Student: Which surface of the target does this nanobody cover? The target is an Abi family protein from Prevotellaceae.

Target sequence: MNHFKETYTNQYPPSWMLTEILPFGVITNVYSNIKNKKIKKCIAQSFGLQVAPFESWLTIITVTRNSCCHHARVWNRVFSIRATMPIRMSRPWITLPTDPLKVYFDMCIIKYFLDIISPNNDMLDKMNRLFATFPEVDKAALGFPSGWENEPLWQ

Starting nanobody: QVQLQESGGGLEQAGDSLRLSCAASGLTFSNGPMGWFRQAPGKEREFVAYIGGSGGTTYYTNSVKGRFTISRDNAKNTVYLQMNSLKPEDTAVYYCARSEGGFFSARADYIDYWGQGTQVTVSS

Structure prediction before any mutation:
């Protein structure tokens, strides 16, 4: 039981989530190397983001994927990479205060991008099934605020 | 240029009430989200309450739900924290907080602007 709990608690997001975010590592490298600033801006705007937040959020997805892919212990400690926050959101996002260095915020970023690139994604359904399977998981410790299910991003 | 000034702190008995105010000036976006944090001696600054820019959305840390009420008067650029049923564990310096954008973090190191703080002390 302790090994099982440690494995699942320390390796969020789950392997199904890795499959959906796998191409972002390549996209992040390509985007960071684009020299034409008009092209960079156009791409970010298609996601409803400014260049700096968009590039920052791609990097966070890549770090999250790399942690999972290397079987690295998913640490309960804060990641060192600080997300660049957008000033305004033109698409559904979150409104409740959260800790940007906890797993919940990373999942929010992934959901935001998935809603654009895969509009019929089942990420919320998969998350709900995971929490139902492992009811001992403390969502608050992972950064989930009370009422997160009612946020515009998750509706 | 942004300045946040808290007022209304003081010494109270357990069970009493207190109202804090935070006057804001120099804001680029007058109707952005705001909130309160507190710092007890020897502890990190922790989130207490949040209010959205329009005033319709509020959120509270679990230890103050049902006892504290955050509100705002956008005409005065002022945010209030009504603190009822005070407990000794509410003893702290209370800080008004504002972020530059539309996102308000529960994490203090993501907050862009702080007030000077106002001491609230609750004796048992």
């Amino acid at each position: 039981m302790n090994h099982f709990k440690e494995t699942y608690t320390n390796q969020y997001p789950p392997s199904w989530m890795l499959t959906e975010i796998l191409p972002f590592g390549v996209i992040t490298n390509v985007y960071s190397n684009i020299k034409n600033k008009k092209i960079k801006k156009c791409i970010a705007q298609s996601f409803g983001l400014q260049v700096a937040p968009f590039e920052s959020w791609l990097t966070i997805i890549t770090v999250t994927r790399n942690s999972c892919c290397h079987h690295a212990r998913v640490w309960n400690r804060v990641f060192s990479i600080r997300a660049t926050m957008p000033i305004r959101m033109s698409r559904p996002w979150i409104t409740l205060p959260t800790d940007p260095l906890k797993v919940y915020f990373d999942m929010c970023i992934i959901k935001y991008f998935l809603d654009i690139i895969s509009p019929n994604n089942d990420m919320l359904d998969k998350m709900n099934r995971l929490f139902a399977t492992f009811p001992e998981v403390d969502k608050a410790a992972l950064g989930f605020p009370s009422g997160w299910e009612n946020e515009p991003l998750w509706q | 240029q942004v300045q946040l000034q808290e007022s209304g702190g003081g010494l109270e008995q357990a069970g009493d009430s207190l109202r804090l105010s935070c006057a804001a000036s120099g804001l680029t976006f007058s109707n952005g989200p705001m909130g309160w944090f507190r710092q007890a001696p020897g502890k990190e600054r922790e989130f207490v309450a949040y209010i959205g820019g329009s005033g319709g959305t509020t959120y509270y840390t679990n230890s103050v739900k049902g006892r504290f009420t955050i509100s705002r008067d956008n005409a005065k650029n002022t945010v209030y924290l009504q603190m009822n049923s005070l407990k000794p564990e509410d003893t702290a310096v209370y800080y008004c907080a504002r972020s530059e954008g539309g996102f308000f973090s529960a994490r203090a190191d993501y907050i862009d602007y702080w007030g000077q703080g106002t001491q609230v002390t609750v004796s048992s």

Tutor: Mostly a loop-rich stretch from the target's Arg82 to Leu101, plus Pro145 and Ser146. Numbering runs sequentially along each chain, without an antibody scheme. All structures and outcomes here are computed predictions, untested by experiment.

Student: What do Y50F and T57K do in CDR2?

Tutor: Computed binding goes up, making this the working design. Phe50 loses tyrosine's hydrogen bond to the target's Thr95 backbone but still rests against Pro97. Where Thr57 had no steady contact, the longer Lys57 hydrogen-bonds to the target's Thr95, lies along Leu96 and forms a salt bridge with Glu151. Lysine plausibly drives the gain, though it isn't tested alone.

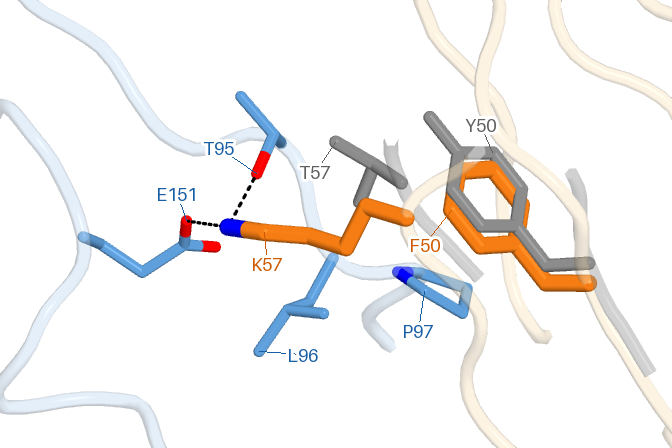
Y50F and T57K beside the target's Thr95, Pro97 and Glu151, with old side chains gray, new ones orange and target residues blue. The close-ups each come from a single predicted structure, whose polar contacts are dashed; the description keeps to bonds found in a majority of the models.

Student: And G102P, in CDR3?

Tutor: Predicted affinity is higher, so proline joins the working design. Glycine only grazed the target's Ile87, whereas the ring meets Ile87, Arg88 and Met89. Added nonpolar contact and a stiffer loop may both help.

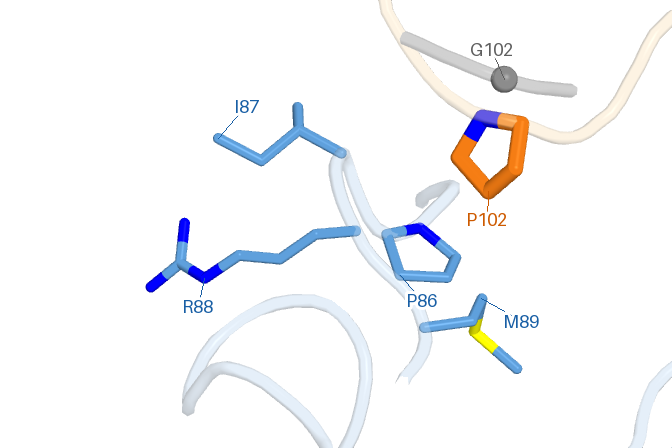
G102P near the target's Ile87, Arg88 and Met89.

Student: How about Y59F in CDR2 with F103M in CDR3?

Tutor: Computed binding goes down. Without the hydroxyl, Phe59 loses the hydrogen bond to the target's Ser146 backbone. Met103 keeps the target's Met85 and Phe105 but trades Ile94, Thr98 and Pro100 for Pro86 and Trp93. Either mutation could be responsible.

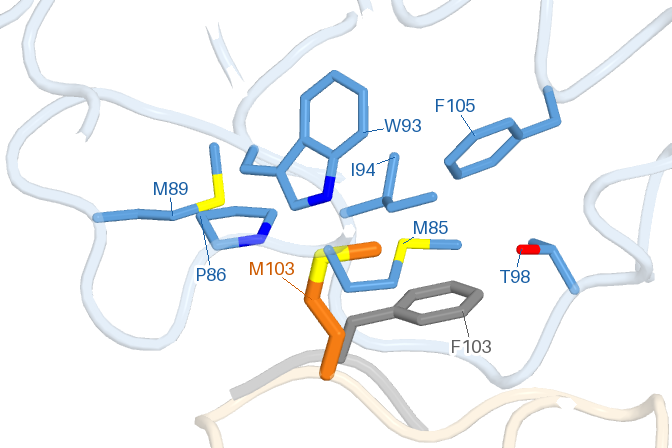
F103M among the target's Met85, Pro86, Trp93 and Phe105.

Student: What happens with F103K?

Tutor: Predicted affinity is far lower, and the nanobody can't be placed reliably. Phenylalanine sat among largely hydrophobic target residues, where burying a charge is probably costly.

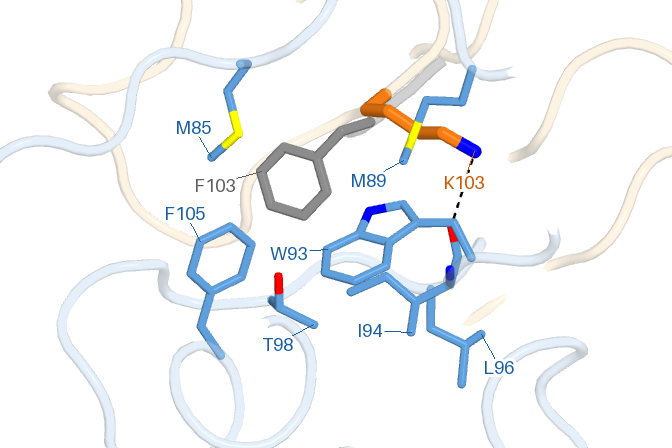
F103K with the target's Met85, Trp93, Ile94 and Phe105.

Student: And D109Y with Y110L, further along CDR3?

Tutor: Computed binding drops sharply. Tyr109 touches the target's Arg82 and Leu101 but loses aspartate's salt bridge and backbone hydrogen bond to Arg82. Tyr110 covered the target's Arg82, Met85 and Pro100 and bonded to the Ala83 backbone; the smaller leucine retains only Pro100.

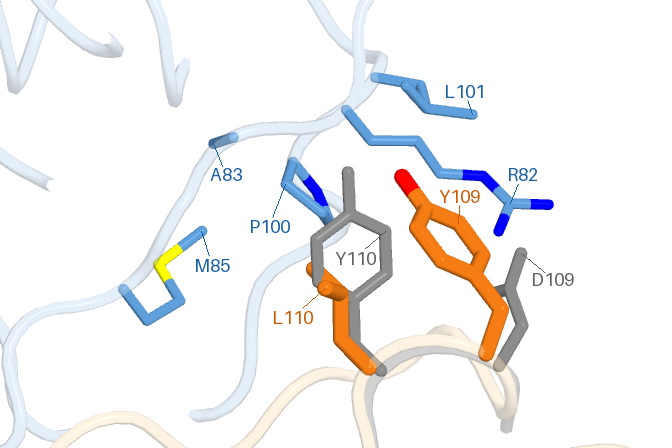
D109Y and Y110L near the target's Arg82, Met85 and Pro100.

Student: What about G101D, also in CDR3?

Tutor: Predicted affinity is much lower, with no dependable binding position. Glycine just brushed the target's Pro86 and Ile87. The loop may need its small size or flexibility, and a carboxylate would suit those nonpolar neighbours poorly.

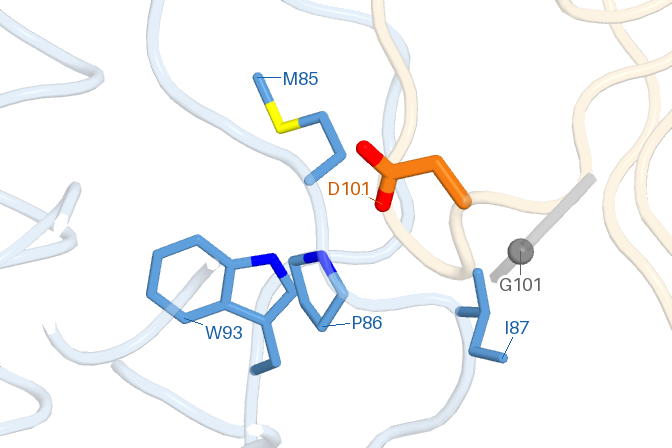
G101D laid onto the earlier design's pose, near the target's Pro86 and Ile87.

Student: How does F29M in CDR1 fare with A106I in CDR3?

Tutor: Computed binding is about level, so neither is kept. Neither residue at binder position 29 engages the target steadily. Ile106 keeps alanine's contacts with the target's Pro97 and Thr98 and adds Asp99, so extra bulk seems to fit without helping.

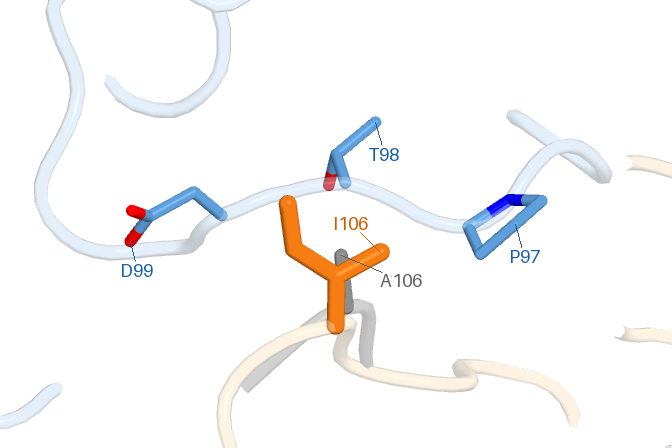
A106I beside the target's Pro97, Thr98 and Asp99.

Student: And F103L with Y110F?

Tutor: Predicted affinity hardly changes, and the working design stays. Leu103 only skims the target's Met85, Trp93 and Ile94, a loss of contact that the outcome doesn't reflect. Phe110 gives up the bond to the target's Ala83 but still covers Arg82, Met85 and Pro100, suggesting the ring matters more than the hydroxyl.

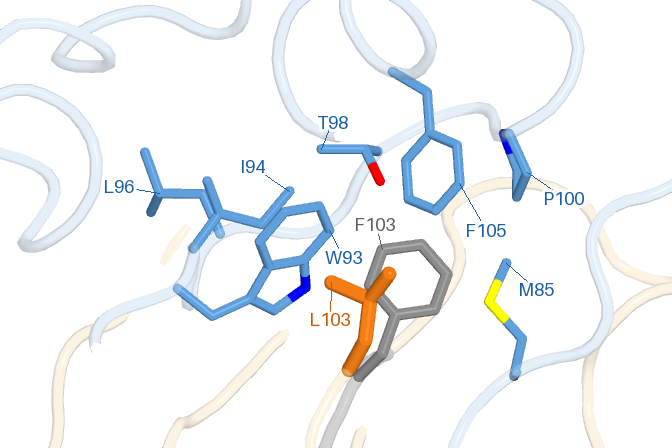
F103L near the target's Met85, Trp93 and Ile94.

Student: What does F29Y with Y110N give?

Tutor: A large fall in computed binding, and no trustworthy placement. Binder position 29 had no steady target contact, so I suspect Asn110, too small and polar to replace a ring against the target's Met85 and Pro100. This variant doesn't separate the mutations, though.

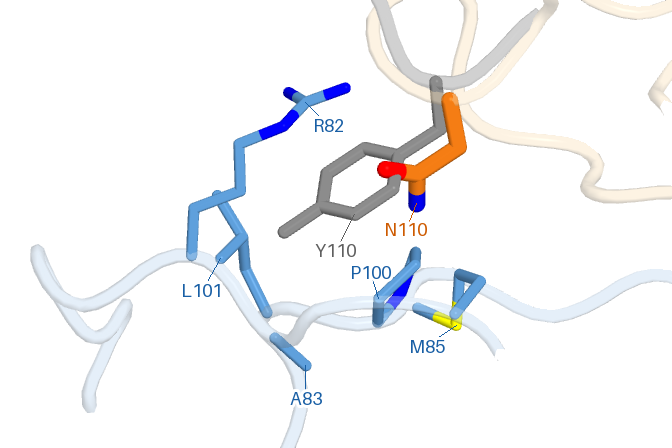
Y110N laid onto the earlier design's pose, near the target's Arg82, Met85 and Pro100.

Student: And F103I with A106T?

Tutor: Computed binding goes up, and both enter the working design. Ile103 keeps the target's Met85 and exchanges phenylalanine's other partners for Trp57, Pro86, Met89 and Trp93, a hydrophobic cluster that may suit its branched shape. Thr106 keeps alanine's contacts and adds hydrogen bonds to the backbone of the target's Thr98 and Asp99. The credit can't be divided. Meanwhile, the binder's Tyr59 loses the target's Ser146, and its Arg107 loses a salt bridge to Asp99.

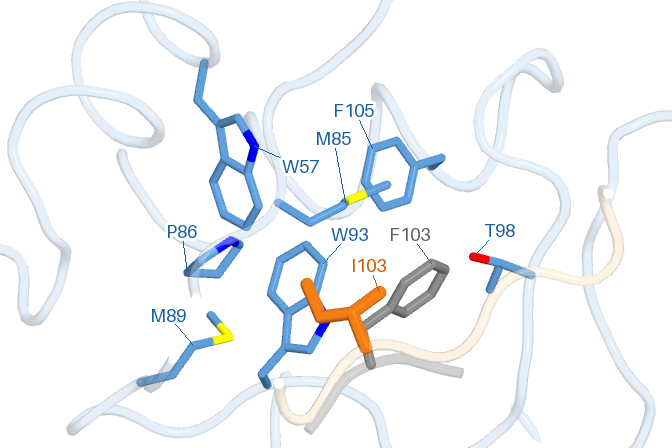
F103I among the target's Trp57, Met85, Pro86, Met89 and Trp93.

Student: What about I103K with S105Y, both in CDR3?

Tutor: Predicted affinity is far lower. Lys103 leaves the cluster, touching the target's Ile94 and hydrogen-bonding to Thr98 and the Leu96 backbone. Tyr105 extends serine's contact with the target's Pro100 to Met85 and Phe105. Lysine's earlier result makes it the likelier cause.

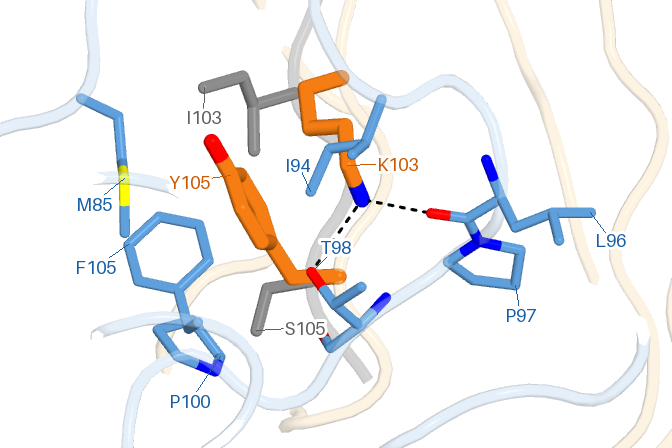
I103K and S105Y near the target's Met85, Ile94, Thr98 and Pro100.

Student: And K57R?

Tutor: Computed binding is essentially unchanged, so lysine stays. Arginine makes the same contacts with the target's Thr95, Leu96 and Glu151; either long, positive side chain appears to serve.

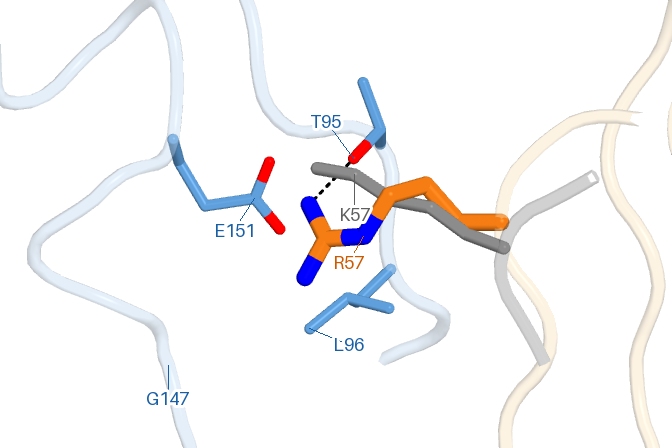
K57R beside the target's Thr95, Leu96 and Glu151.

Student: What does S105H do?

Tutor: It lowers predicted affinity. Histidine keeps serine's contact with the target's Pro100, adds Met85 and Phe105, and hydrogen-bonds to Thr98. However, the binder's Phe104 loses the target's Pro97, and its Thr106 loses a hydrogen bond to Thr98. The ring may be pushing its neighbours out of place.

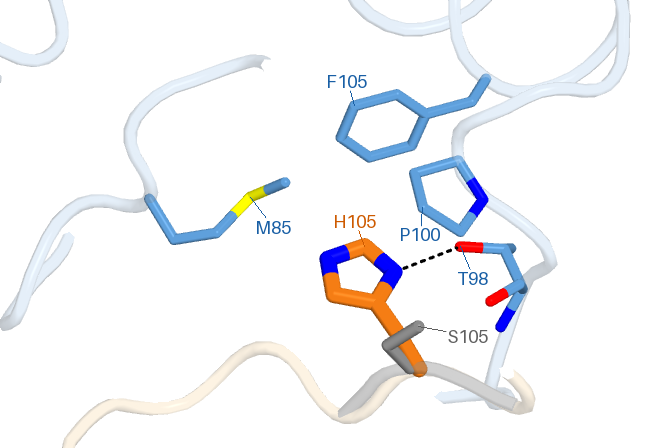
S105H with the target's Met85, Thr98, Pro100 and Phe105.

Student: And P102H together with S105H?

Tutor: Computed binding goes down steeply, further than with S105H alone. His105 makes the same contacts as before, but His102 merely grazes the target's Ile87, where proline met Ile87 and Met89. The binder's Ile103 also loses the target's Trp57 and Met85, so proline may help position it.

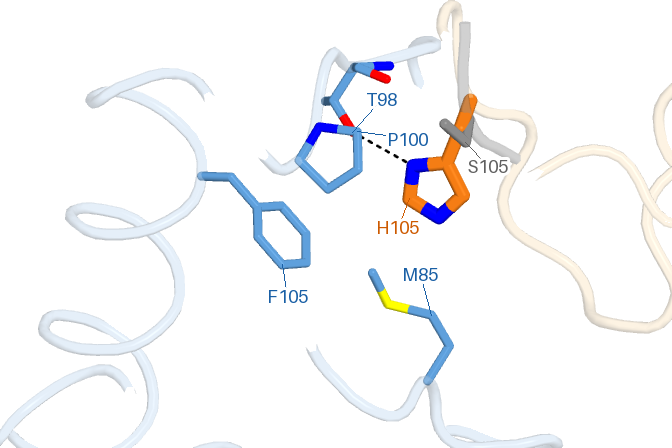
S105H in this variant, near the target's Met85, Thr98 and Pro100.

Student: How about F50Y with D109E?

Tutor: Predicted affinity stays about the same, and neither is adopted. Tyr50 regains its bond to the target's Thr95 backbone, while the binder's Lys57 loses its salt bridge. Glu109 keeps the backbone hydrogen bond to the target's Arg82 but not the salt bridge, and the binder's Arg107 pairs with Asp99 again. These exchanges may cancel.

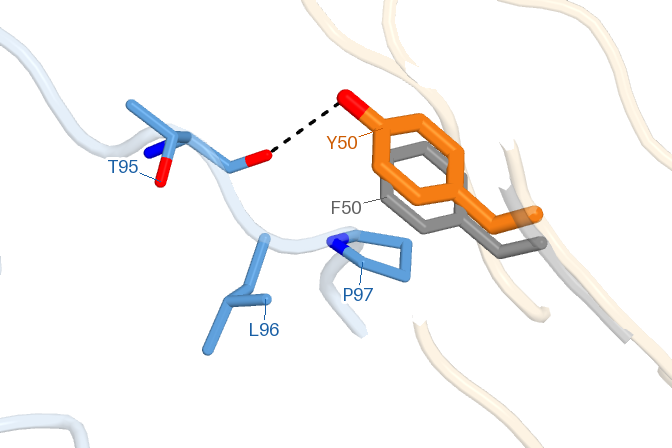
F50Y beside the target's Thr95, Leu96 and Pro97.

Student: And Y59S?

Tutor: Computed binding holds steady, and tyrosine stays. Serine still touches the target's Pro97 but no longer reaches Pro145, so that outer contact seems to contribute little.

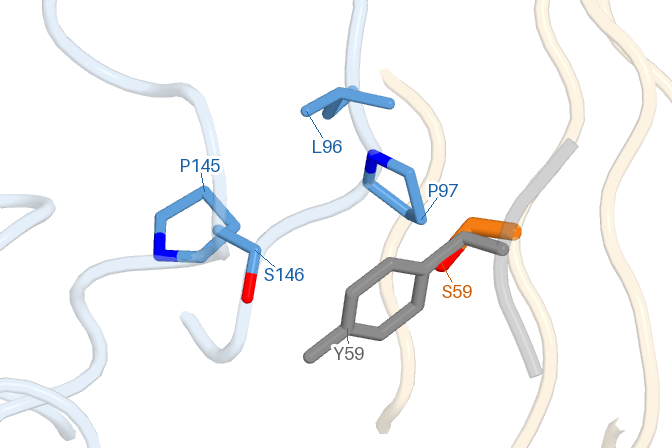
Y59S near the target's Pro97, Pro145 and Ser146.

Student: What if Y59S comes with R107Q in CDR3?

Tutor: There is no clear change in predicted affinity, so neither is kept. Ser59 behaves as before. Gln107 lies against the target's Asp99, Pro100 and Leu101 as arginine did, and hydrogen-bonds to Asp99. A positive charge looks optional here.

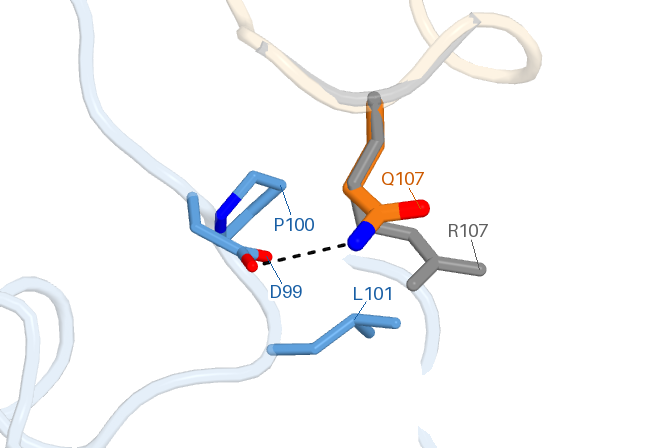
R107Q beside the target's Asp99, Pro100 and Leu101.

Student: And T58D in CDR2 with D109N?

Tutor: Computed binding is similar, leaving the working design as it is. Asp58 loses threonine's faint contact with the target's Leu96. Asn109 keeps the backbone hydrogen bond to the target's Arg82 without the salt bridge, again suggesting that this charge pair is dispensable.

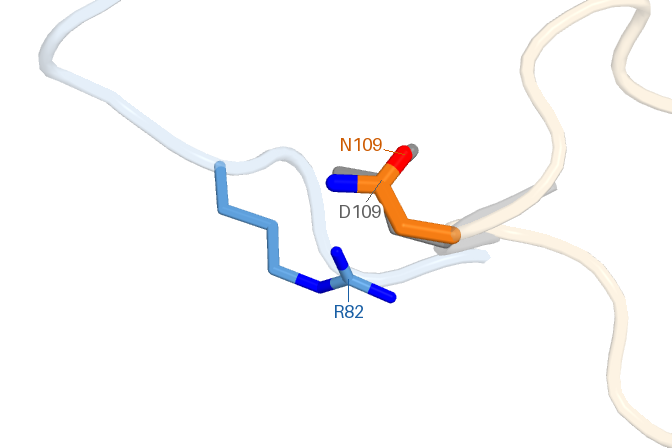
D109N next to the target's Arg82.

Student: Which design comes out best?

Tutor: The one carrying Y50F, T57K, G102P, F103I and A106T. Its predicted affinity is far higher than the starting nanobody's, and its interface is modelled with confidence.

Final sequence: QVQLQESGGGLEQAGDSLRLSCAASGLTFSNGPMGWFRQAPGKEREFVAFIGGSGGKTYYTNSVKGRFTISRDNAKNTVYLQMNSLKPEDTAVYYCARSEGPIFSTRADYIDYWGQGTQVTVSS

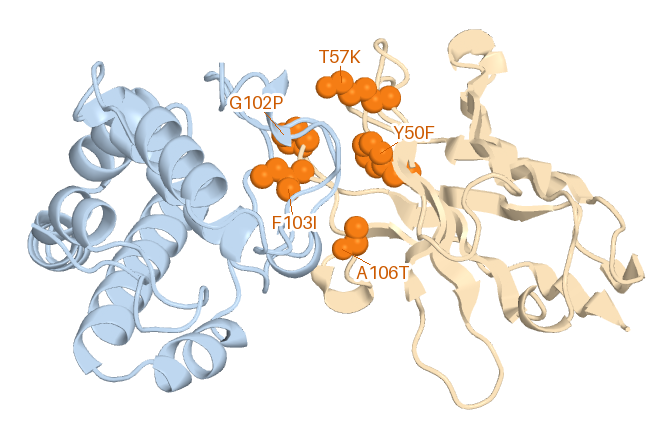
The final complex, with the target pale blue, the binder pale orange and side chains that differ from the start as orange spheres.

Student: So what does this target want from a binder?

Tutor: The predictions favor an interface carried mainly by CDR3: proline at 102 against the target's Ile87 and Met89, a hydrophobic side chain at 103, with isoleucine reaching Trp57, Met85 and Trp93, and an aromatic ring at 110 over Arg82, Met85 and Pro100. Threonine at binder position 106 suits the exposed backbone of the target's Thr98 and Asp99. In CDR2, they favor a long, positive residue at 57 near the target's Glu151, with a ring at 50 against Pro97.

Binder positions 59, 107 and 109 tolerate some substitutions. The predictions argue against lysine at 103, aspartate at 101, rings at 105, histidine at 102 and, less certainly because those mutations came in pairs, losing the ring at 110.